The target was a bacterial toxin of the RelE/ParE family, from a type II toxin-antitoxin system: MPNKLVIAPEAAVDLADAFDWYEERRPGLGEEFLSCVDASLQQICRIPEMYPTVLHDYRRGLVRRFPYAVFYEYTVSTIVVYAIFHTSMNPQKWRDRMP

The starting design was a nanobody, numbered here sequentially along its chain: QVQLQESGGGLVQAGGSLRLSCAASGRGHIILESGWYRQAPGKERELVATIAASGVTNYADSVRGRFTIARDNAKNTVYLQMNSLNPEDTAVYYCNANTFSVRSPGEYDYWGQGTQVTVSS

This is the structural model for those sequences.
Amino acid sequence: MPNKLVIAPEAAVDLADAFDWYEERRPGLGEEFLSCVDASLQQICRIPEMYPTVLHDYRRGLVRRFPYAVFYEYTVSTIVVYAIFHTSMNPQKWRDRMP
Amino acid sequence: QVQLQESGGGLVQAGGSLRLSCAASGRGHIILESGWYRQAPGKERELVATIAASGVTNYADSVRGRFTIARDNAKNTVYLQMNSLNPEDTAVYYCNANTFSVRSPGEYDYWGQGTQVTVSS
């Protein structure tokens, strides 16, 4: 069965905020960031269990070149991304996102 | 805001091969799934092949074993390799992409303008 990828509304906002922040630094840098996020999401879709769980079924993947992590859950052929946070962010913040 | 451009169509003899390309352009989008559809004169548009972000592929029964869909992430391009072509494959081939937009968060479908494939007997 193919793995379905879902980006939760709060993670969509995270991605938009990070994209805008990088674009303000240098035009085109947000596109580089998004490309790296896309590559990470594709890899996670290919091998959903490549990253260990950090709590129950929730996992933390890394974005290449940028200090961001992708927080996701993998159950029954579905991958749900619920946060995309800077790696220095307080862990409690992503825990608060967990359903 | 995503633009899809097909290429690689043309005239080919039965038994021949063609490779179609679909290049995606646009800012602030992630491609979640890509596909190829076709429409022959007087017929409805039909699914040919899809490829998910995971790399999993799906094919219509009429093309399975003859056509191959593949994605090149570095070039943001999806290919359809068509082998053992027969006249029934004659159609306009359309590229499709389901995308996630960053600026107006959500999923959106985009279509190319199509490329003609004609297989002569």

The nanobody lay across a largely helical face of the toxin. In CDR3, Phe100 and Val102 covered a mostly nonpolar patch formed by the target's Ile7, Ala12, Leu15, Ala16, Phe19 and Leu34. CDR1 ran along the target's Glu31, Leu34 and Asp38, CDR2 reached its Pro2 and Cys45, and the nanobody's framework Asn73 hydrogen-bonded to its Gln42. Every structure and binding effect described here was computed, not measured. Each step altered the baseline, meaning the best design so far. Swapped residues are always the nanobody's, and the residues they touch are the target's.

The first step put histidine in place of Arg27, lysine in place of Ile31 and proline in place of Phe100. Arg27 had rested on Glu31, Ile31 had grazed Asp38, and Phe100 had covered Ile7 and Ala12. The predicted interface was far worse than the baseline's, and no reliable pose emerged. Proline may have removed useful nonpolar surface and bent CDR3, but three simultaneous swaps left the cause open.

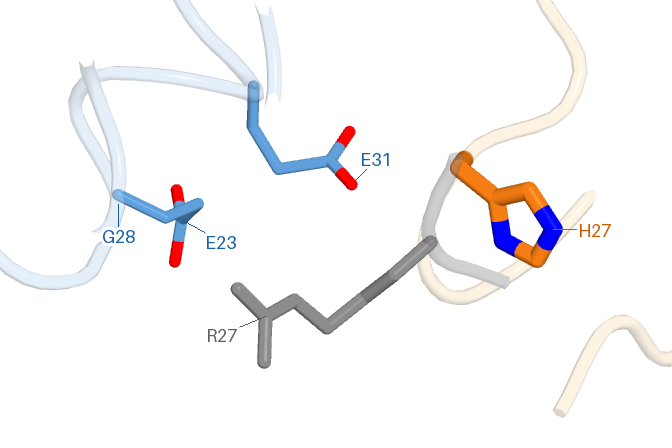
Histidine in place of Arg27, overlaid on the earlier pose near the target's Glu23, Gly28 and Glu31, with the old side chain gray, the new one orange and target residues blue. In every panel, a dashed line is a polar contact in that particular model; the text goes by what most predictions agree on, which may be fewer bonds.

Next came lysine in place of Gly28, isoleucine in place of Leu32 and isoleucine in place of Ser54. The Gly28 backbone had hydrogen-bonded to Glu31, Leu32 had brushed Leu5, and Ser54 had sat against Cys45. Predicted engagement faded sharply, and the nanobody could not be placed with confidence. Glycine permits backbone shapes that other residues resist, so its loss was one plausible cause.

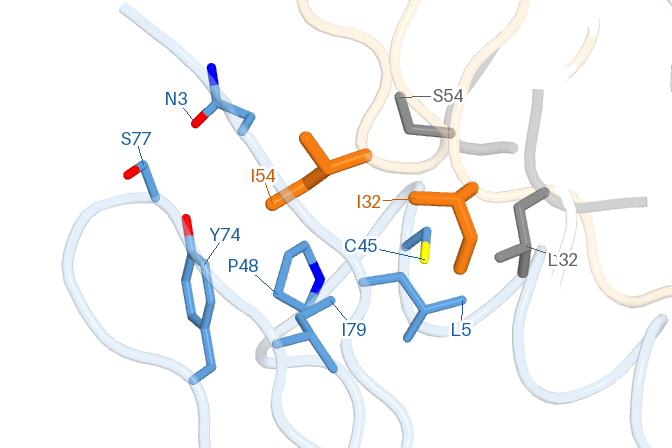
Isoleucine in place of Ser54 and of Leu32, with the target's Asn3, Leu5 and Cys45.

Threonine in place of Ile31 was paired with aspartate in place of Leu32, whose predecessors had only skimmed Asp38 and Leu5, respectively. The variant showed a large predicted loss of affinity and no dependable pose. Such light contacts hardly explained this; perhaps the nonpolar side chains had supported the loop itself.

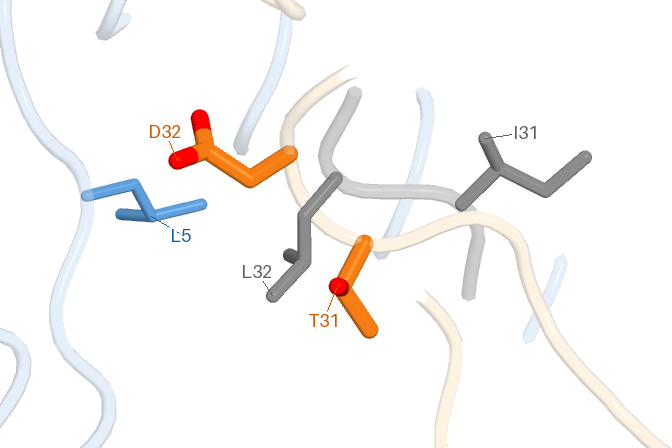
Threonine in place of Ile31 and aspartate in place of Leu32, overlaid on the earlier pose near the target's Leu5.

Another step introduced glycine in place of Ser54, tyrosine in place of Phe100 and serine in place of Val102. Ser54 had touched Cys45, Phe100 had touched Ile7 and Ala12, and Val102 had nestled among Leu15, Ala16, Phe19 and Leu34. What followed was a steep decline in predicted binding, with the pose unresolved. Both CDR3 swaps brought hydroxyl groups to a greasy patch, where burial would probably cost them their bonds to water.

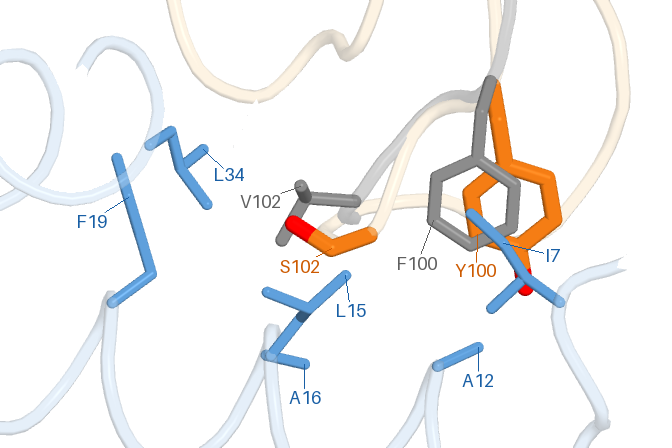
Serine in place of Val102 and tyrosine in place of Phe100, with the target's Ile7, Ala12, Leu15, Ala16, Phe19 and Leu34.

Isoleucine in place of Val56, which had leaned on Pro2, came with alanine in place of Val102, the residue amid Leu15, Ala16, Phe19 and Leu34. The modelled interface fell far below the baseline's, and its geometry was uncertain. Alanine, like serine, may have been too small to fill valine's space, although neither was tried alone.

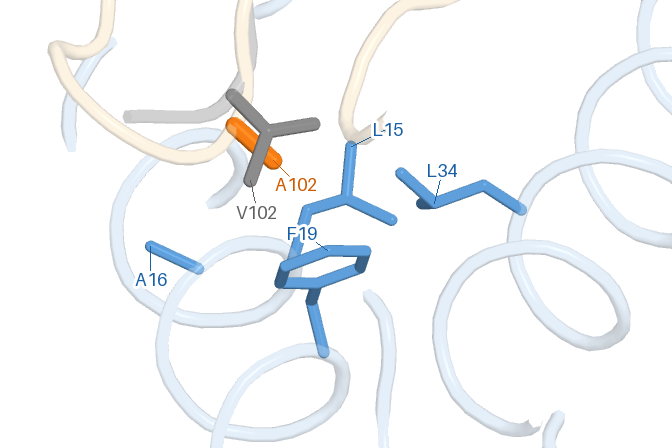
Alanine in place of Val102, with the target's Leu15, Ala16, Phe19 and Leu34.

Then came phenylalanine in place of His29, which had grazed Leu34, and aspartate in place of Ser54, which had touched Cys45. Predicted engagement intensified greatly, and this variant became the baseline. Phe29 still only grazed Leu34, but Asp54 lay against both Pro2 and Cys45 and hydrogen-bonded to the backbone of Asn3. The nanobody's Ala52 also reached Pro2. A short carboxylate is well suited to accepting a backbone hydrogen bond and may have anchored CDR2, though the two swaps could not be credited separately.

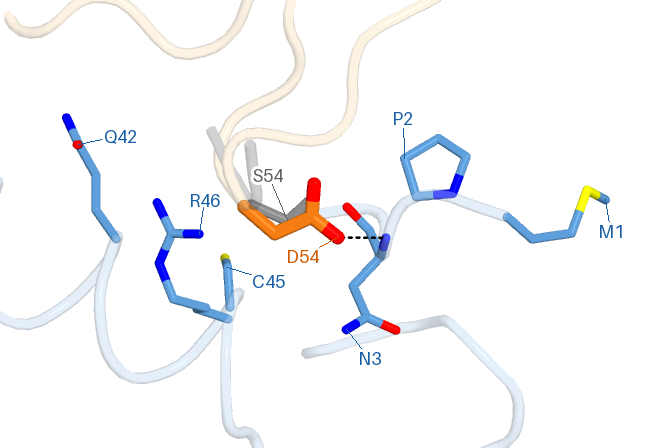
Aspartate in place of Ser54, with the target's Pro2, Asn3, Cys45 and Arg46.

The following step put tyrosine in place of Phe29, histidine in place of Ile30 and methionine in place of Val56. The old residues had, in turn, brushed Leu34, rested on Leu34 and Asp38, and touched Pro2. Predicted affinity dropped heavily, and no trustworthy pose was found. A flat, polar histidine may have fitted poorly where branched isoleucine had met the helix.

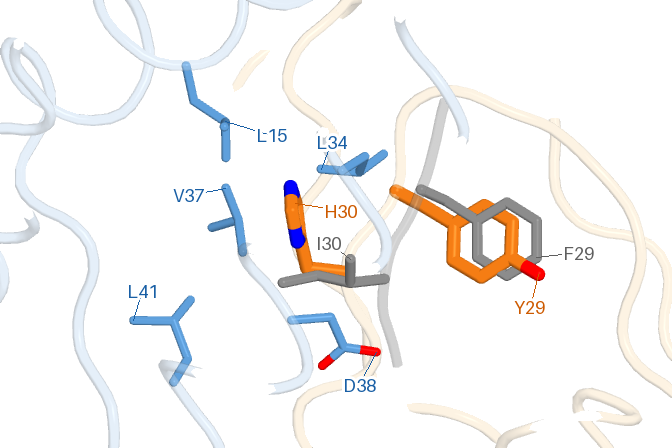
Histidine in place of Ile30 and tyrosine in place of Phe29, overlaid on the earlier pose near the target's Leu34, Val37 and Asp38.

Arginine in place of Phe100 was tried alone, replacing a ring that now covered Ile7, Ala12 and Leu15. It brought a large decline in predicted binding. Arg100 touched Ile7 and hydrogen-bonded to its backbone, but left Ala12 and Leu15. The nanobody's Ile30 traded Leu34 for Leu15, and its Pro105 lost Ala12. The new hydrogen bond apparently could not repay the lost nonpolar packing.

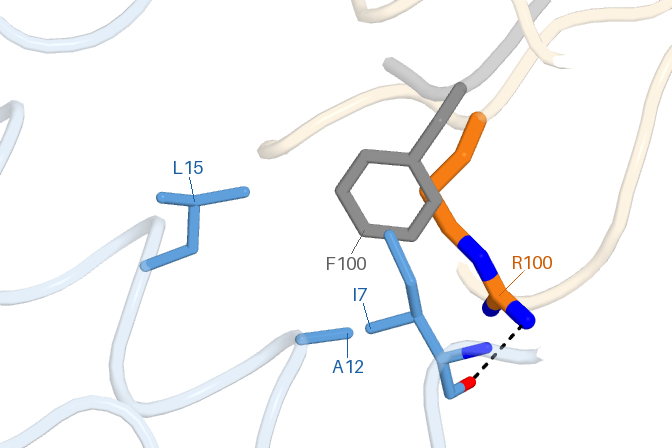
Arginine in place of Phe100, with the target's Ile7, Ala12 and Leu15.

Serine in place of Gly28, glutamine in place of Ala52 and methionine in place of Asp54 came together. Gly28 had bonded to Glu31, Ala52 had touched Pro2, and Asp54 had bonded to Asn3 between Pro2 and Cys45. The predicted interface was much poorer than the baseline's. Ser28 added a hydrogen bond to Glu31 and reached Phe19, while Met54 spread over Pro2, Asn3, Lys4 and Cys45. However, the bond to Asn3 vanished, Gln52 only skimmed that residue, and the nanobody's Ala53 left Cys45. Broader contact seemed no substitute for a precise fit.

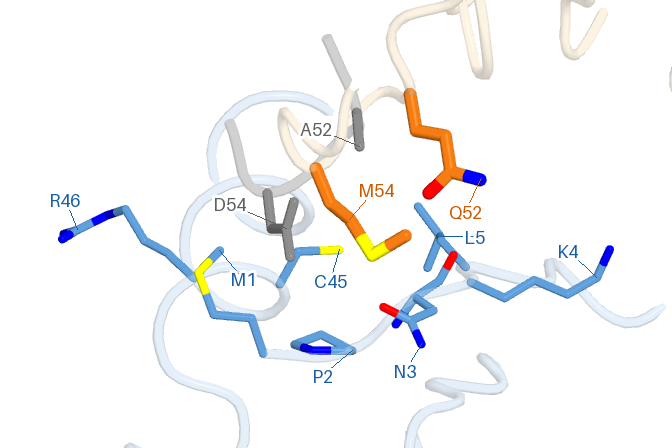
Methionine in place of Asp54 and glutamine in place of Ala52, with the target's Pro2, Asn3, Lys4 and Cys45.

The next combination was lysine in place of Gly28, leucine in place of Ile30 and lysine in place of Asp54. These positions had held Glu31, the Leu34 and Asp38 pair, and Pro2, Asn3 and Cys45, respectively. Modelled engagement weakened severely, leaving no credible pose. Among several possible causes, Lys54 could not accept the backbone hydrogen bond and would bring positive charge near Lys4 and Arg46.

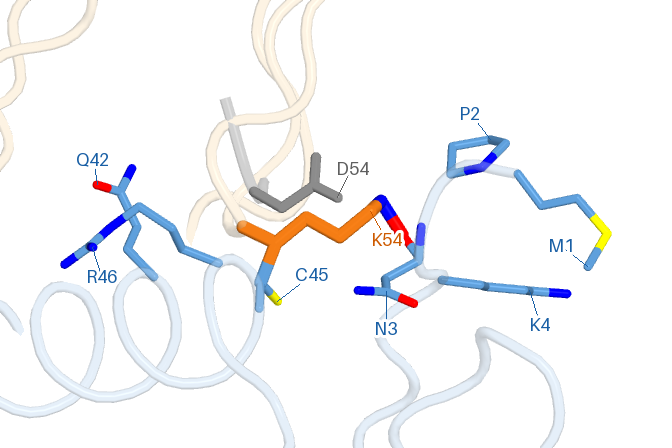
Lysine in place of Asp54, with the target's Pro2, Asn3, Lys4, Cys45 and Arg46.

Glycine in place of Arg27 was joined by glutamate in place of Gly28 and glycine in place of Arg103. In this baseline, Arg27 had formed a salt bridge with Glu23 and Gly28 had bonded to Glu31, while Arg103 had no lasting partner. The result was a large predicted affinity loss. The nanobody adopted a different pose, with positions 27 and 28 off the target and the Gly103 backbone bonded to Asp38. Removing positive charge and adding negative charge probably suited this acidic surface badly.

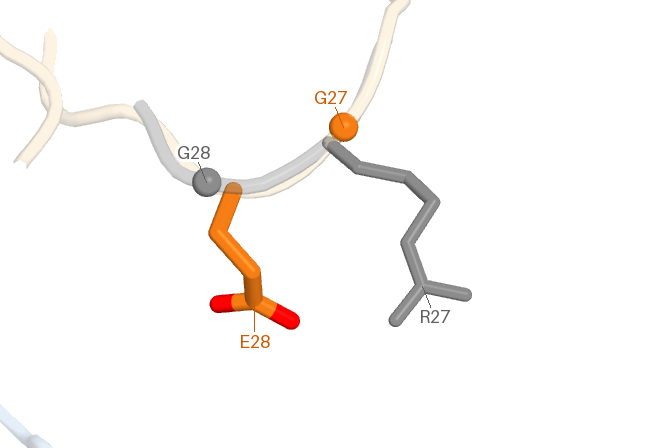
Glutamate in place of Gly28 and glycine in place of Arg27, with the old binder overlaid on the new pose and no target residue near enough to draw.

Isoleucine in place of Thr99 changed a residue that had made no stable contact with the target. This swap gave an improvement in predicted binding and was carried forward. Ile99 also stayed clear of the target, but the nanobody's Ile30 gained Val37, Leu32 gained Ile7 and Ala53 gained Leu5, while Val102 lost Leu15 and Leu34. The benefit was presumably indirect, perhaps through packing that adjusted the loops.

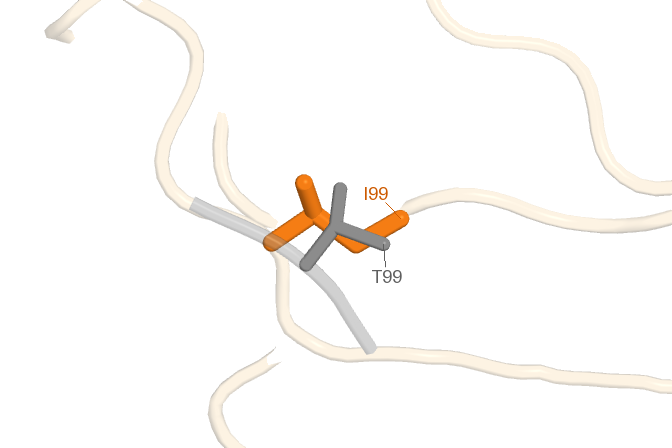
Isoleucine in place of Thr99, with no target residue near enough to draw.

Isoleucine in place of Phe29 accompanied glutamine in place of Phe100. The first ring had brushed Leu34, and the second had covered Ala12 and Leu15. The predicted interface was worse than the baseline's. Ile29 kept the light touch, whereas Gln100 met only Ile7. The nanobody's Val102 regained Leu15 and Leu34 and Pro105 reached Ala16, but Ile30 lost Leu34 and Val37, and Leu32 lost Ile7. Again, a polar side chain seemed a poor replacement for Phe100.

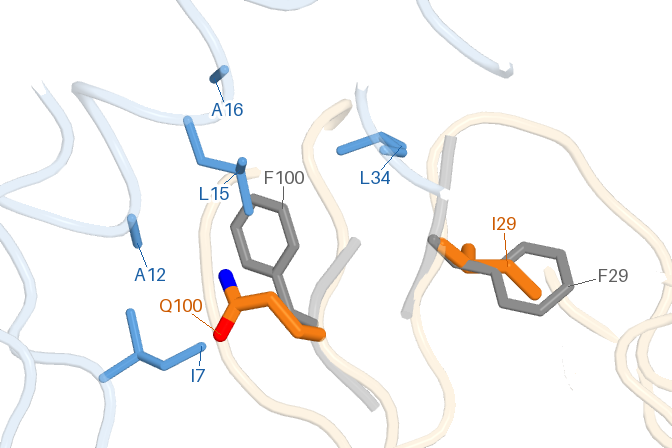
Glutamine in place of Phe100 and isoleucine in place of Phe29, with the target's Ile7, Ala12, Leu15 and Leu34.

Tryptophan in place of Phe100 put a larger ring where the old one had met Ala12 and Leu15. Predicted engagement faded markedly. Trp100 touched both residues as well as Ile7, and Val102 recovered Leu34, yet the contacts that Ile30, Leu32 and Ala53 had gained with the Ile99 swap all disappeared. The extra bulk may have pushed neighbouring loops away, suggesting that size mattered here alongside nonpolar character.

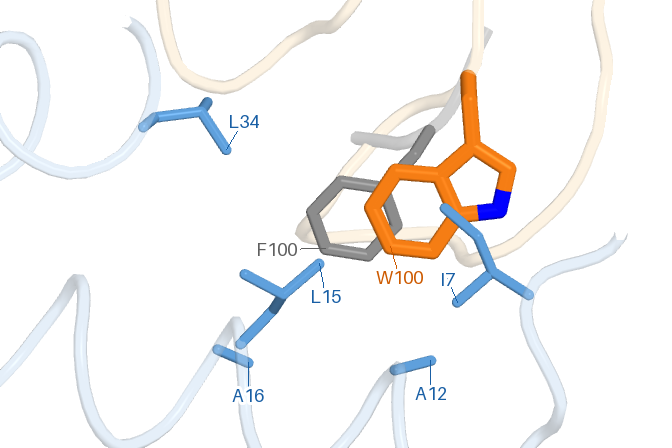
Tryptophan in place of Phe100, with the target's Ile7, Ala12 and Leu15.

Valine in place of Gly28 altered the residue whose backbone had bonded to Glu31. The predicted loss of affinity was large. Val28 touched Phe19 and the nanobody's Val102 regained Leu15, but the pose shifted and the Glu31 bond broke. Arg27 also lost its salt bridge to Glu23, and Ile30 left Val37 and Asp38. Together with the lysine, serine and glutamate variants, this suggested that the loop needed glycine's small size or flexibility.

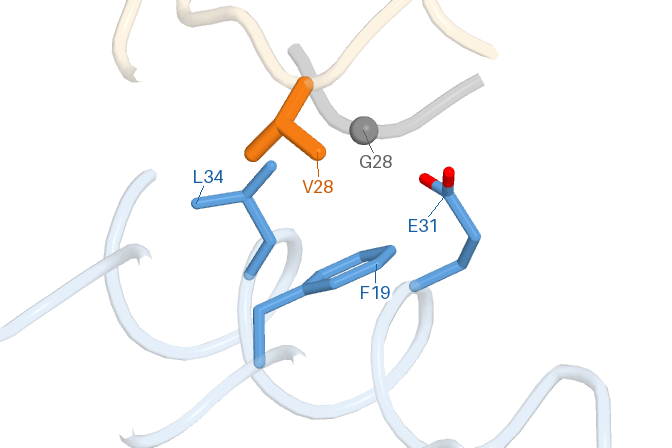
Valine in place of Gly28, with the target's Phe19, Glu31 and Leu34.

Isoleucine in place of Ala53 came with glutamine in place of Pro105 and phenylalanine in place of Tyr108. Ala53 had touched Leu5 and Cys45, Pro105 had touched Ala12, and Tyr108 had hydrogen-bonded to the backbone of Ile7. Predicted binding improved, and all three swaps were kept. Ile53 lay against Gln42 and Cys45, Gln105 stretched over Ala12, Val13 and Ala16, and Phe108 made no lasting contact. The nanobody's Arg71 bonded to Gln42 and Val102 regained Leu15 and Leu34, while Ile30 lost Val37 and Leu32 lost Ile7. Fuller coverage of the two helices may have outweighed the losses, though no swap was isolated.

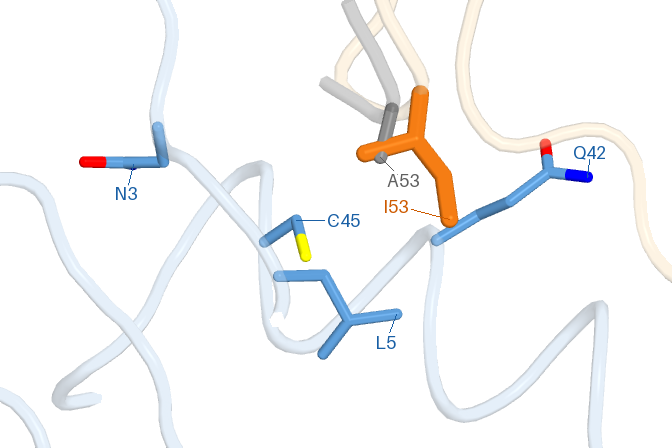
Isoleucine in place of Ala53, with the target's Leu5, Gln42 and Cys45.

That variant was the best overall, with a confidently modelled interface and predicted binding far better than the start's. It carried Phe29, Ile53, Asp54, Ile99, Gln105 and Phe108: QVQLQESGGGLVQAGGSLRLSCAASGRGFIILESGWYRQAPGKERELVATIAIDGVTNYADSVRGRFTIARDNAKNTVYLQMNSLNPEDTAVYYCNANIFSVRSQGEFDYWGQGTQVTVSS

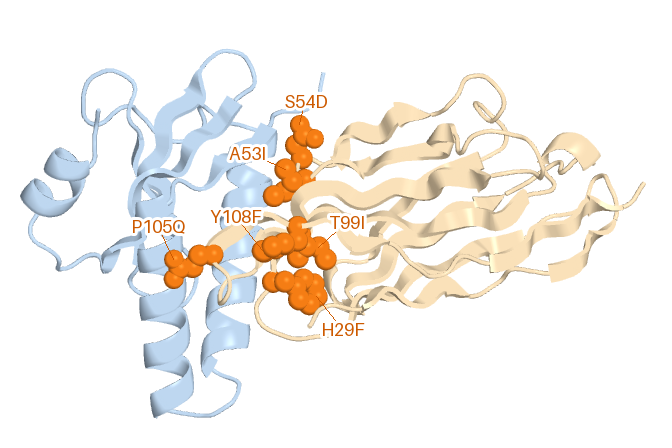
The final complex, with the target pale blue, the binder pale orange and side chains that differ from the start as orange spheres.

Against this target, the predictions favored closely fitted nonpolar side chains on the patch from Ile7 to Leu34: phenylalanine at nanobody position 100 and, less directly shown, valine at 102. In CDR1, they favored glycine at 28, bonding through its backbone to the target's Glu31, with Arg27 beside the acidic residues and Ile30 against Leu34 and Asp38. In CDR2, they favored a short hydrogen-bond acceptor, Asp54, at the backbone of the target's Asn3, flanked by nonpolar residues on Pro2 and Cys45. The framework's Arg71 and Asn73 held the target's Gln42, although Arg71 sat close to the like-charged Arg46. Isoleucine at 99 helped without touching the target, while Phe29, Ile53, Gln105 and Phe108 were supported only in combination. The predictions argued most clearly against a side chain at 28 and against charge or extra bulk at 100, and more tentatively against shrinking 102, making 31 and 32 polar, or placing a long side chain at 54.